# Side-chain swaps in a nanobody against an Erythrobacter VOC family protein

The target is a protein of the vicinal oxygen chelate (VOC) family from Erythrobacter, or possibly one domain of it. The site combines helical surface with neighbouring loops and a little strand.

Target sequence: METALEHRAFDVGFVTRDAEPMQRFYQDVLGLQHVATIPVGPDTLIKLAYGRSILKLYVPAAPPTPSADPERWASQAGIRYITVPVDDARATLERCRNAGAPIYSEIVELPADRRAAIVGDPDGNAIELFEDPASMARKTGETA

Starting binder, a 112-residue nanobody: EVQLVESGGGLVQAGGSLRLSCVASGINIGSYSNAWYRQPPGNERDWVATIWRGGTNYADSVKGRFTVSRDNAKNTLYLQMNSLEPEDTATYYCWDYGRWIWGQGTLVTVSS

All structures and outcomes here come from computation, and none from experiment. Numbering runs sequentially along each chain and follows no antibody scheme. Each mutant is made by swapping binder residues in the parent sequence, meaning the best design so far.

At the start, the binder's CDR3 sets Tyr97 and Trp100 against the surface around target Phe25. Binder Ser33, Tyr37, Asn57 and Trp95 hydrogen-bond to the target backbone between Asn98 and Ile103, and binder Arg53 pairs with target Glu71.

## p.Ser33Asn

Is the binder worse after p.Ser33Asn than the parent sequence is?

Result: Yes, it is predicted to bind far worse. In the parent, Ser33 of CDR1 hydrogen-bonds to the backbone of target Gly100 and rests against Pro102. The mutant cannot be placed reliably, so its contacts are unknown. Serine's short reach and hydroxyl may suit this spot, and it stays.

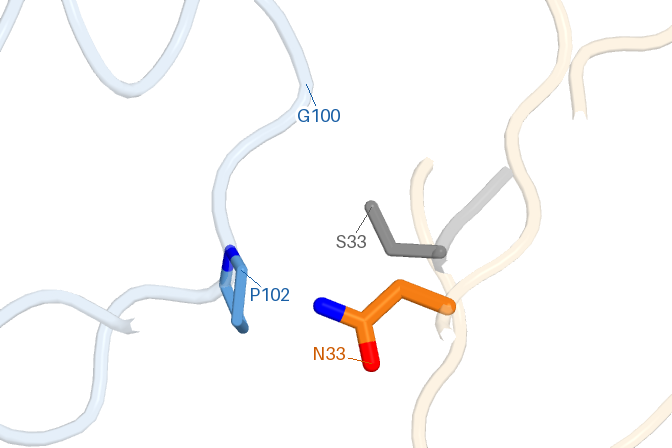
The p.Ser33Asn swap beside target Gly100 and Pro102, with the old side chain gray, the new one orange and target residues blue. These views use one predicted model apiece and draw its polar contacts as dashes; only those that persist from model to model count as bonds in the text.

## p.Asn57Tyr

In short, what is the expected effect of p.Asn57Tyr?

Result: It is expected to diminish binding greatly. Asn57 of CDR2 touches target Ile103 and hydrogen-bonds to its backbone, whereas the mutant has no dependable placement. The ring is plausibly too bulky here, and the swap is dropped.

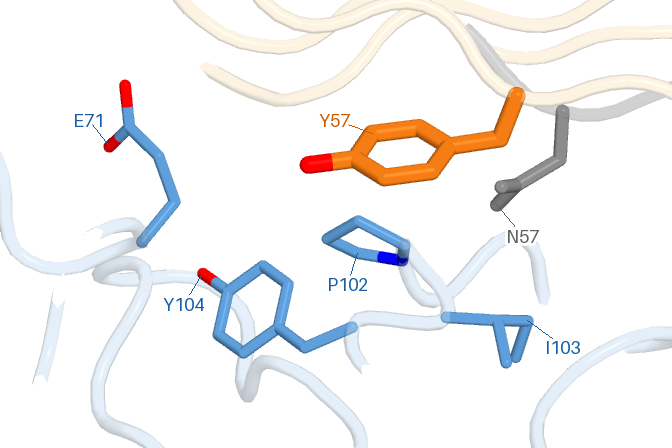
The p.Asn57Tyr swap with target Glu71, Pro102, Ile103 and Tyr104.

## p.Ser33Tyr

Can I order p.Ser33Tyr without worrying about losing binding?

Result: No, predicted binding drops sharply. A large ring replaces the small serine lying against target Gly100 and Pro102, and no convincing complex emerges. Tyrosine has a hydroxyl too, but probably holds it too far out to reproduce serine's bond. The parent stands.

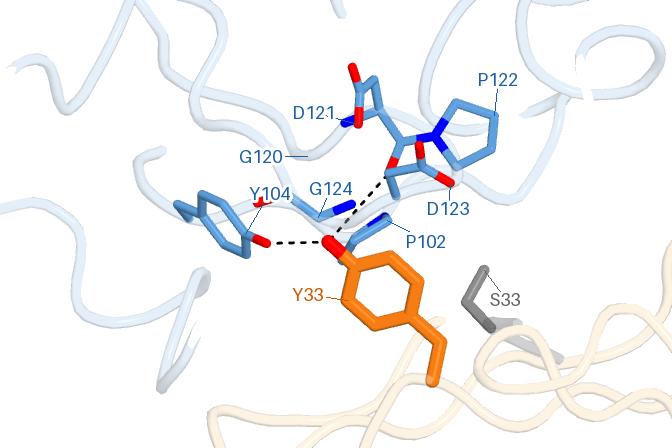
The p.Ser33Tyr swap with target Pro102, Tyr104 and Gly120 through Gly124.

## p.Trp95Val

How would you characterise the effect of p.Trp95Val on binding?

Result: Unfavourable, as modelled binding suffers. Trp95 of CDR3 hydrogen-bonds to the backbone of target Ala99, while valine, lacking a side-chain donor, makes no lasting contact. The nanobody shifts, and its Ser33 and Tyr37 lose their bonds to target Gly100 and Asn98 respectively. Binder Tyr32 leaves target Pro122 for Pro66, Ser67 and Pro70. Tryptophan seems to help seat the whole binder and is kept.

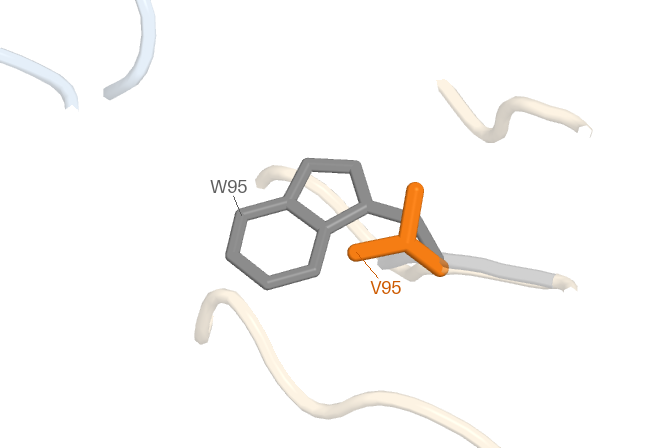
The p.Trp95Val swap, with the old binder laid onto the new pose and no target residue close enough to draw.

## p.Tyr97Ile and p.Arg99Lys

Do p.Tyr97Ile and p.Arg99Lys together make a worse binder than the parent sequence?

Result: Yes, predicted binding is weaker. Binder Tyr97 lies against target Phe25, Gly100, Ala101, Pro102, Asp121 and Pro122 and hydrogen-bonds to the Gly120 backbone. Isoleucine retains only Ala101 and Pro122. Binder Lys99 gains a salt bridge to target Asp18, where arginine had no stable partner, while binder Asn57 loses its bond to target Ile103. Lost packing may outweigh the new charge pair, though neither swap is tested alone. Both are dropped.

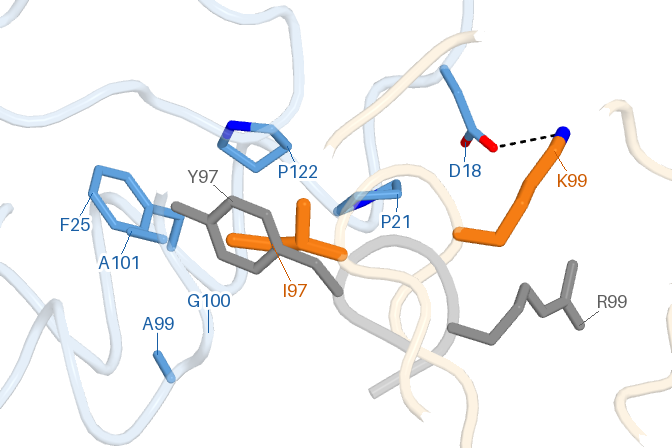
The p.Tyr97Ile and p.Arg99Lys swaps with target residues including Asp18, Phe25, Ala101 and Pro122.

## p.Ser33His and p.Arg53Asn

Briefly, what should p.Ser33His with p.Arg53Asn do to binding?

Result: The pair is expected to weaken it severely. It removes both the serine that bonds to target Gly100 and the CDR2 arginine that forms a salt bridge with target Glu71. With no trustworthy model of the complex, either swap or both could be responsible, and neither is kept.

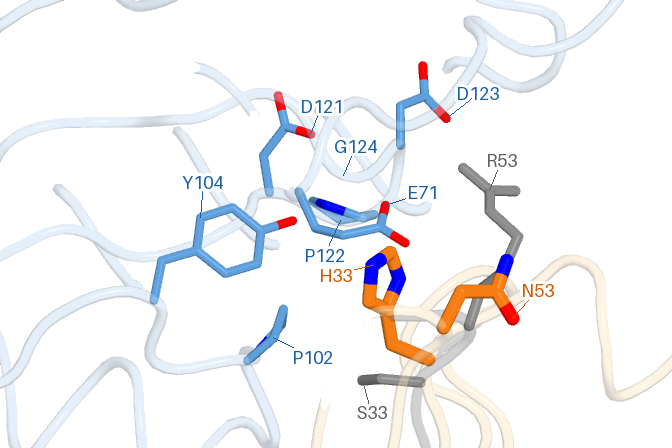
The p.Ser33His and p.Arg53Asn swaps with target residues including Glu71, Pro102 and Tyr104.

## p.Trp100Leu

Is p.Trp100Leu safe to order if I want to preserve binding?

Result: No, a large loss is predicted. Binder Trp100 spans target Pro21, Arg24, Phe25, Val29 and Ala99, a mostly nonpolar helical patch. Leucine reaches only Pro21 and Arg24. Elsewhere, target Ile103 loses contact with binder Asn57 and gains it with Trp52. Leucine is hydrophobic too, so the breadth of the indole ring probably matters. Tryptophan stays.

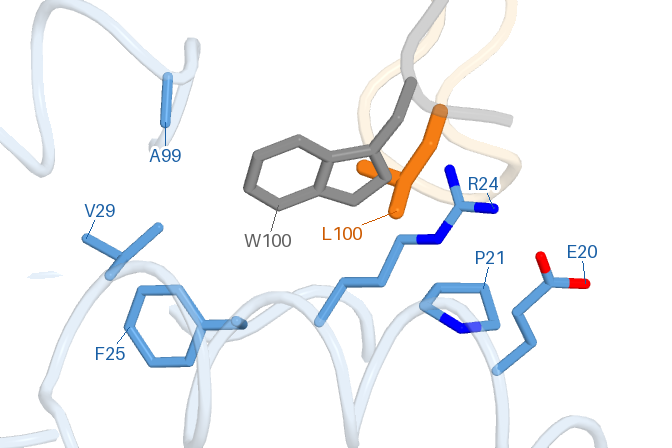
The p.Trp100Leu swap with target Glu20, Pro21, Arg24, Phe25, Val29 and Ala99.

## p.Tyr97Asn

What kind of effect does p.Tyr97Asn have on binding?

Result: An unfavourable one, with computed binding reduced. In place of tyrosine's extensive packing, asparagine only grazes target Pro21, Ala99, Gly100 and Pro122. Binder Trp95 also loses its bond to target Ala99. A small polar group appears unable to fill the ring's space, so the parent is retained.

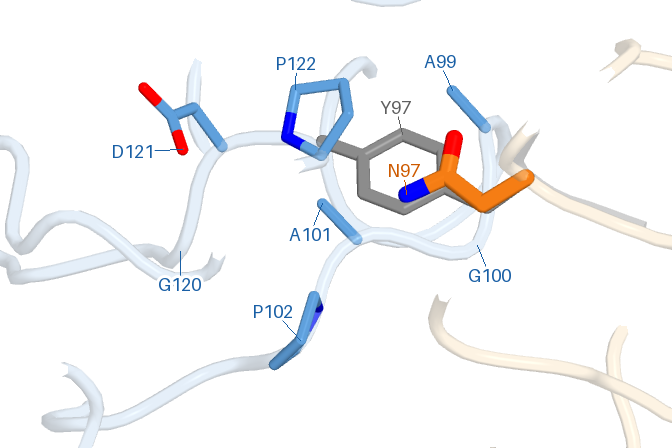
The p.Tyr97Asn swap with target Ala99 through Pro102 and Gly120 through Pro122.

## p.Arg53Gly and p.Tyr97Phe

Is a mutant carrying p.Arg53Gly and p.Tyr97Phe worse than the parent sequence?

Result: No, it is predicted to bind better. Binder Phe97 gives up the hydrogen bond to target Gly120 but keeps all of tyrosine's packing and adds target Ala99. Binder Gly53 loses the salt bridge to target Glu71 and has no consistent contact. Binder Trp52 now hydrogen-bonds to that glutamate, and the backbone of binder Ser31 to target Arg17.

The ring at position 97 seems to matter more than its hydroxyl, although the gain cannot be assigned to either swap. Both enter the parent sequence.

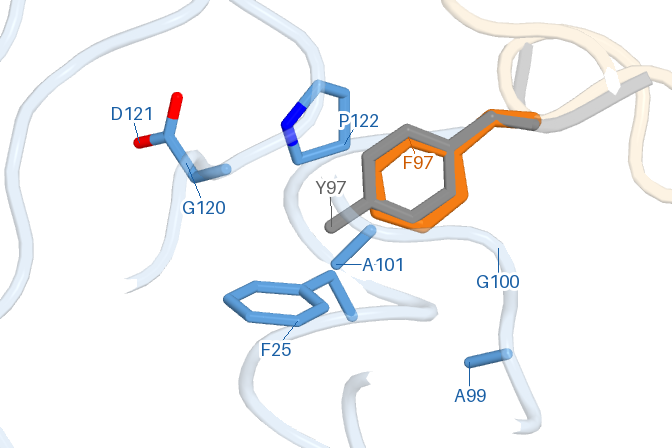
The p.Tyr97Phe swap with target Phe25, Ala99 through Ala101 and Gly120 through Pro122.

## p.Asn57Asp

What is expected of p.Asn57Asp?

Result: It is expected to enhance binding. Binder Asn57 bonds to the backbone of target Ile103, whereas aspartate lies against target Arg97 and forms a salt bridge with it. Adding charge without bulk apparently pays, despite the like charge of target Glu106 nearby. Binder Tyr37 gains a bond to the backbone of target Ala99 and binder Trp100 reaches target Pro122, while binder Ser31 and Tyr32 lose bonds to target Arg17. The swap is carried forward.

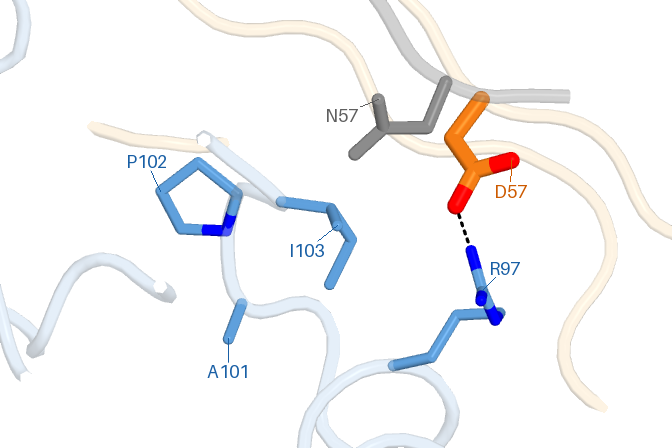
The p.Asn57Asp swap with target Arg97, Ala101, Pro102 and Ile103.

## p.Phe97Asn

Can I order p.Phe97Asn and count on keeping binding?

Result: No, modelled binding falls steeply. Binder Phe97 nestles among target Phe25, Ala99 through Pro102, Asp121 and Pro122, but the mutant settles into no reliable arrangement. As before, an amide seems a poor substitute for a ring here, and phenylalanine remains.

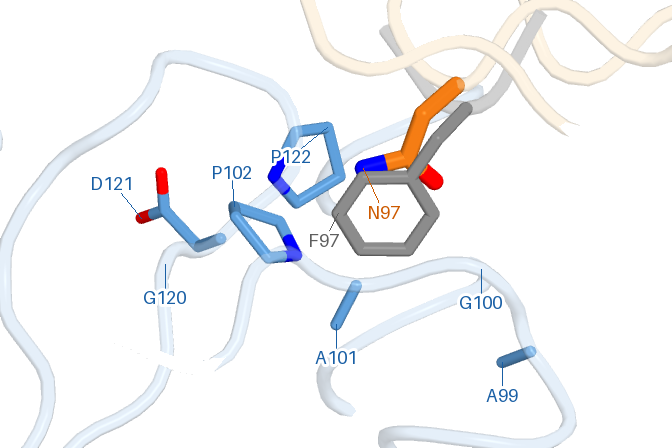
The p.Phe97Asn mutant laid onto the parent's pose, with target Ala99 through Pro102 and Gly120 through Pro122.

## p.Ser33Gly and p.Phe97Pro

How would you describe the combined effect of p.Ser33Gly and p.Phe97Pro?

Result: Strongly unfavourable for predicted binding. Glycine removes the hydroxyl beside target Gly100, and proline removes the aromatic ring beside target Phe25. Both may also alter loop shape, since glycine loosens a backbone and proline constrains it. The mutant's placement is uncertain and the two effects cannot be separated. Neither swap is kept.

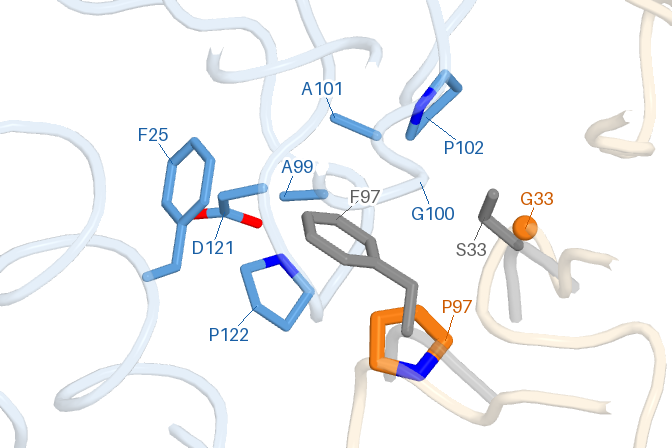
The p.Ser33Gly and p.Phe97Pro mutant laid onto the parent's pose, with target residues including Phe25, Gly100 and Pro102.

## p.Thr50Lys and p.Phe97Asp

Does the binder fall behind the parent sequence after p.Thr50Lys and p.Phe97Asp?

Result: Yes, it is predicted to bind far worse. In the parent, Thr50 of CDR2 and Phe97 both touch target Gly100, while the mutant yields no credible complex. Lysine may crowd the interface, and aspartate would bring a negative charge into a largely nonpolar space near target Asp121. Either could contribute, and both are discarded.

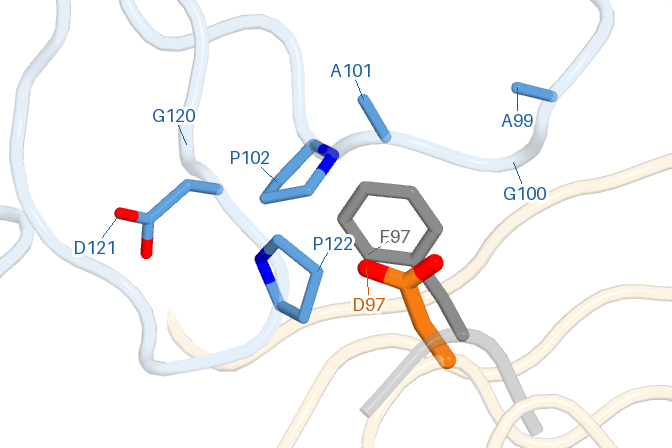
The p.Phe97Asp swap laid onto the parent's pose, with target Ala99 through Pro102 and Gly120 through Pro122.

## p.Ser33Tyr in the current parent

What is the short answer on p.Ser33Tyr now that the binder carries Gly53, Asp57 and Phe97?

Result: It is again expected to diminish binding greatly. Serine still meets target Gly100 and Pro102 in this parent, and tyrosine again leaves the binder without a clear position. The repeat suggests a local constraint that the other swaps do not relieve. Serine stays.

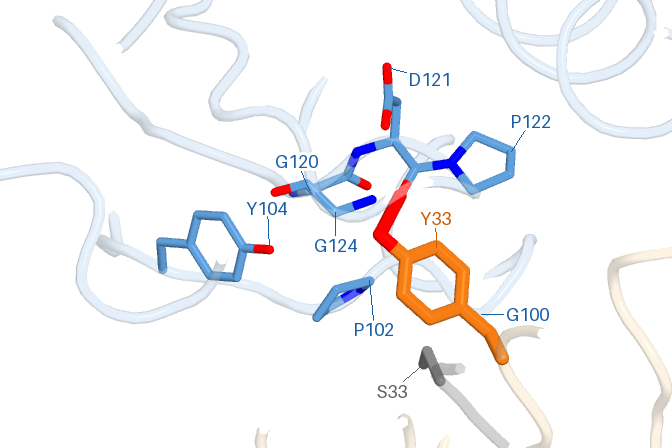
The p.Ser33Tyr mutant laid onto the parent's pose, with target residues including Gly100, Pro102, Tyr104 and Pro122.

## p.Trp52Tyr

Could I order p.Trp52Tyr without sacrificing binding?

Result: No, binding is predicted to drop. Trp52 of CDR2 hydrogen-bonds to target Glu71 and covers Pro102 and Ile103. Tyrosine lies against target Pro102 and Tyr104 and bonds to the Ile103 backbone instead, while binder Thr50 loses touch with target Gly100. The new contacts apparently do not repay the lost ones, so tryptophan is retained.

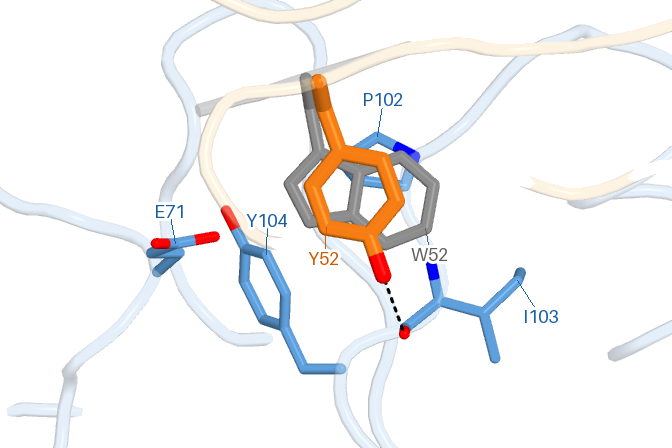
The p.Trp52Tyr swap with target Glu71, Pro102, Ile103 and Tyr104.

## p.Tyr32Arg

How would you characterise the effect of p.Tyr32Arg?

Result: Favourable, as computed binding improves. Tyr32 of CDR1 only brushes target Arg17 and Pro122. Arginine hydrogen-bonds to the backbones of target Ser67 and Asp123 and lies against Pro70 and Asp123. Its length and several donor groups probably let it engage both loops at once. The swap is kept.

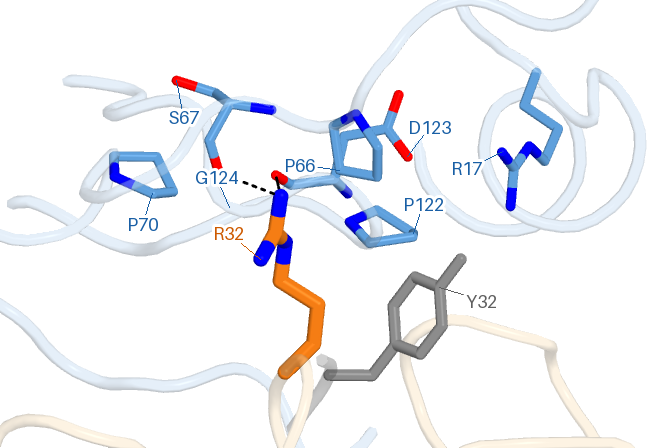
The p.Tyr32Arg swap with target residues including Arg17, Ser67, Pro70, Pro122 and Asp123.

## The design with p.Tyr32Arg, p.Arg53Gly, p.Asn57Asp and p.Tyr97Phe

The best design overall carries these four swaps. It is predicted to bind far better than the starting nanobody, and its interface is modelled with confidence.

Final sequence: EVQLVESGGGLVQAGGSLRLSCVASGINIGSRSNAWYRQPPGNERDWVATIWGGGTDYADSVKGRFTVSRDNAKNTLYLQMNSLEPEDTATYYCWDFGRWIWGQGTLVTVSS

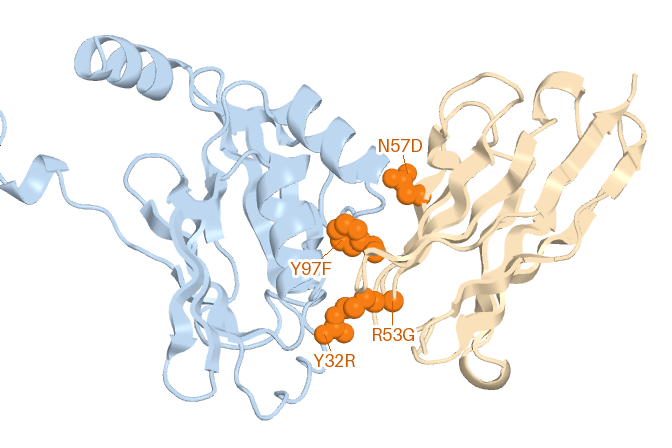
The whole final complex, with the target pale blue, the binder pale orange and side chains that differ from the start as orange spheres.

## What this target wants from a binder

The predictions favour an aromatic core in CDR3, with Phe97 among target Phe25, Ala101 and Pro122, and the broad Trp100 over target Pro21, Arg24 and Phe25. They also favour hydrogen bonds to the target backbone from Asn98 to Gly100, supplied by binder Ser33, Trp95 and Tyr37, although the last is never varied.

Around that core, the models prefer Trp52 against target Pro102, a short acidic Asp57 facing target Arg97, and a long donor, Arg32, reaching target Ser67 and Asp123. A salt bridge to target Glu71 appears dispensable, and in the final model the backbones of binder Gly53 and Gly54 bond to it instead.

The predictions argue against larger side chains at binder position 33, a bulky ring at 57, non-aromatic residues at 97, and smaller replacements for the tryptophans at 52, 95 and 100.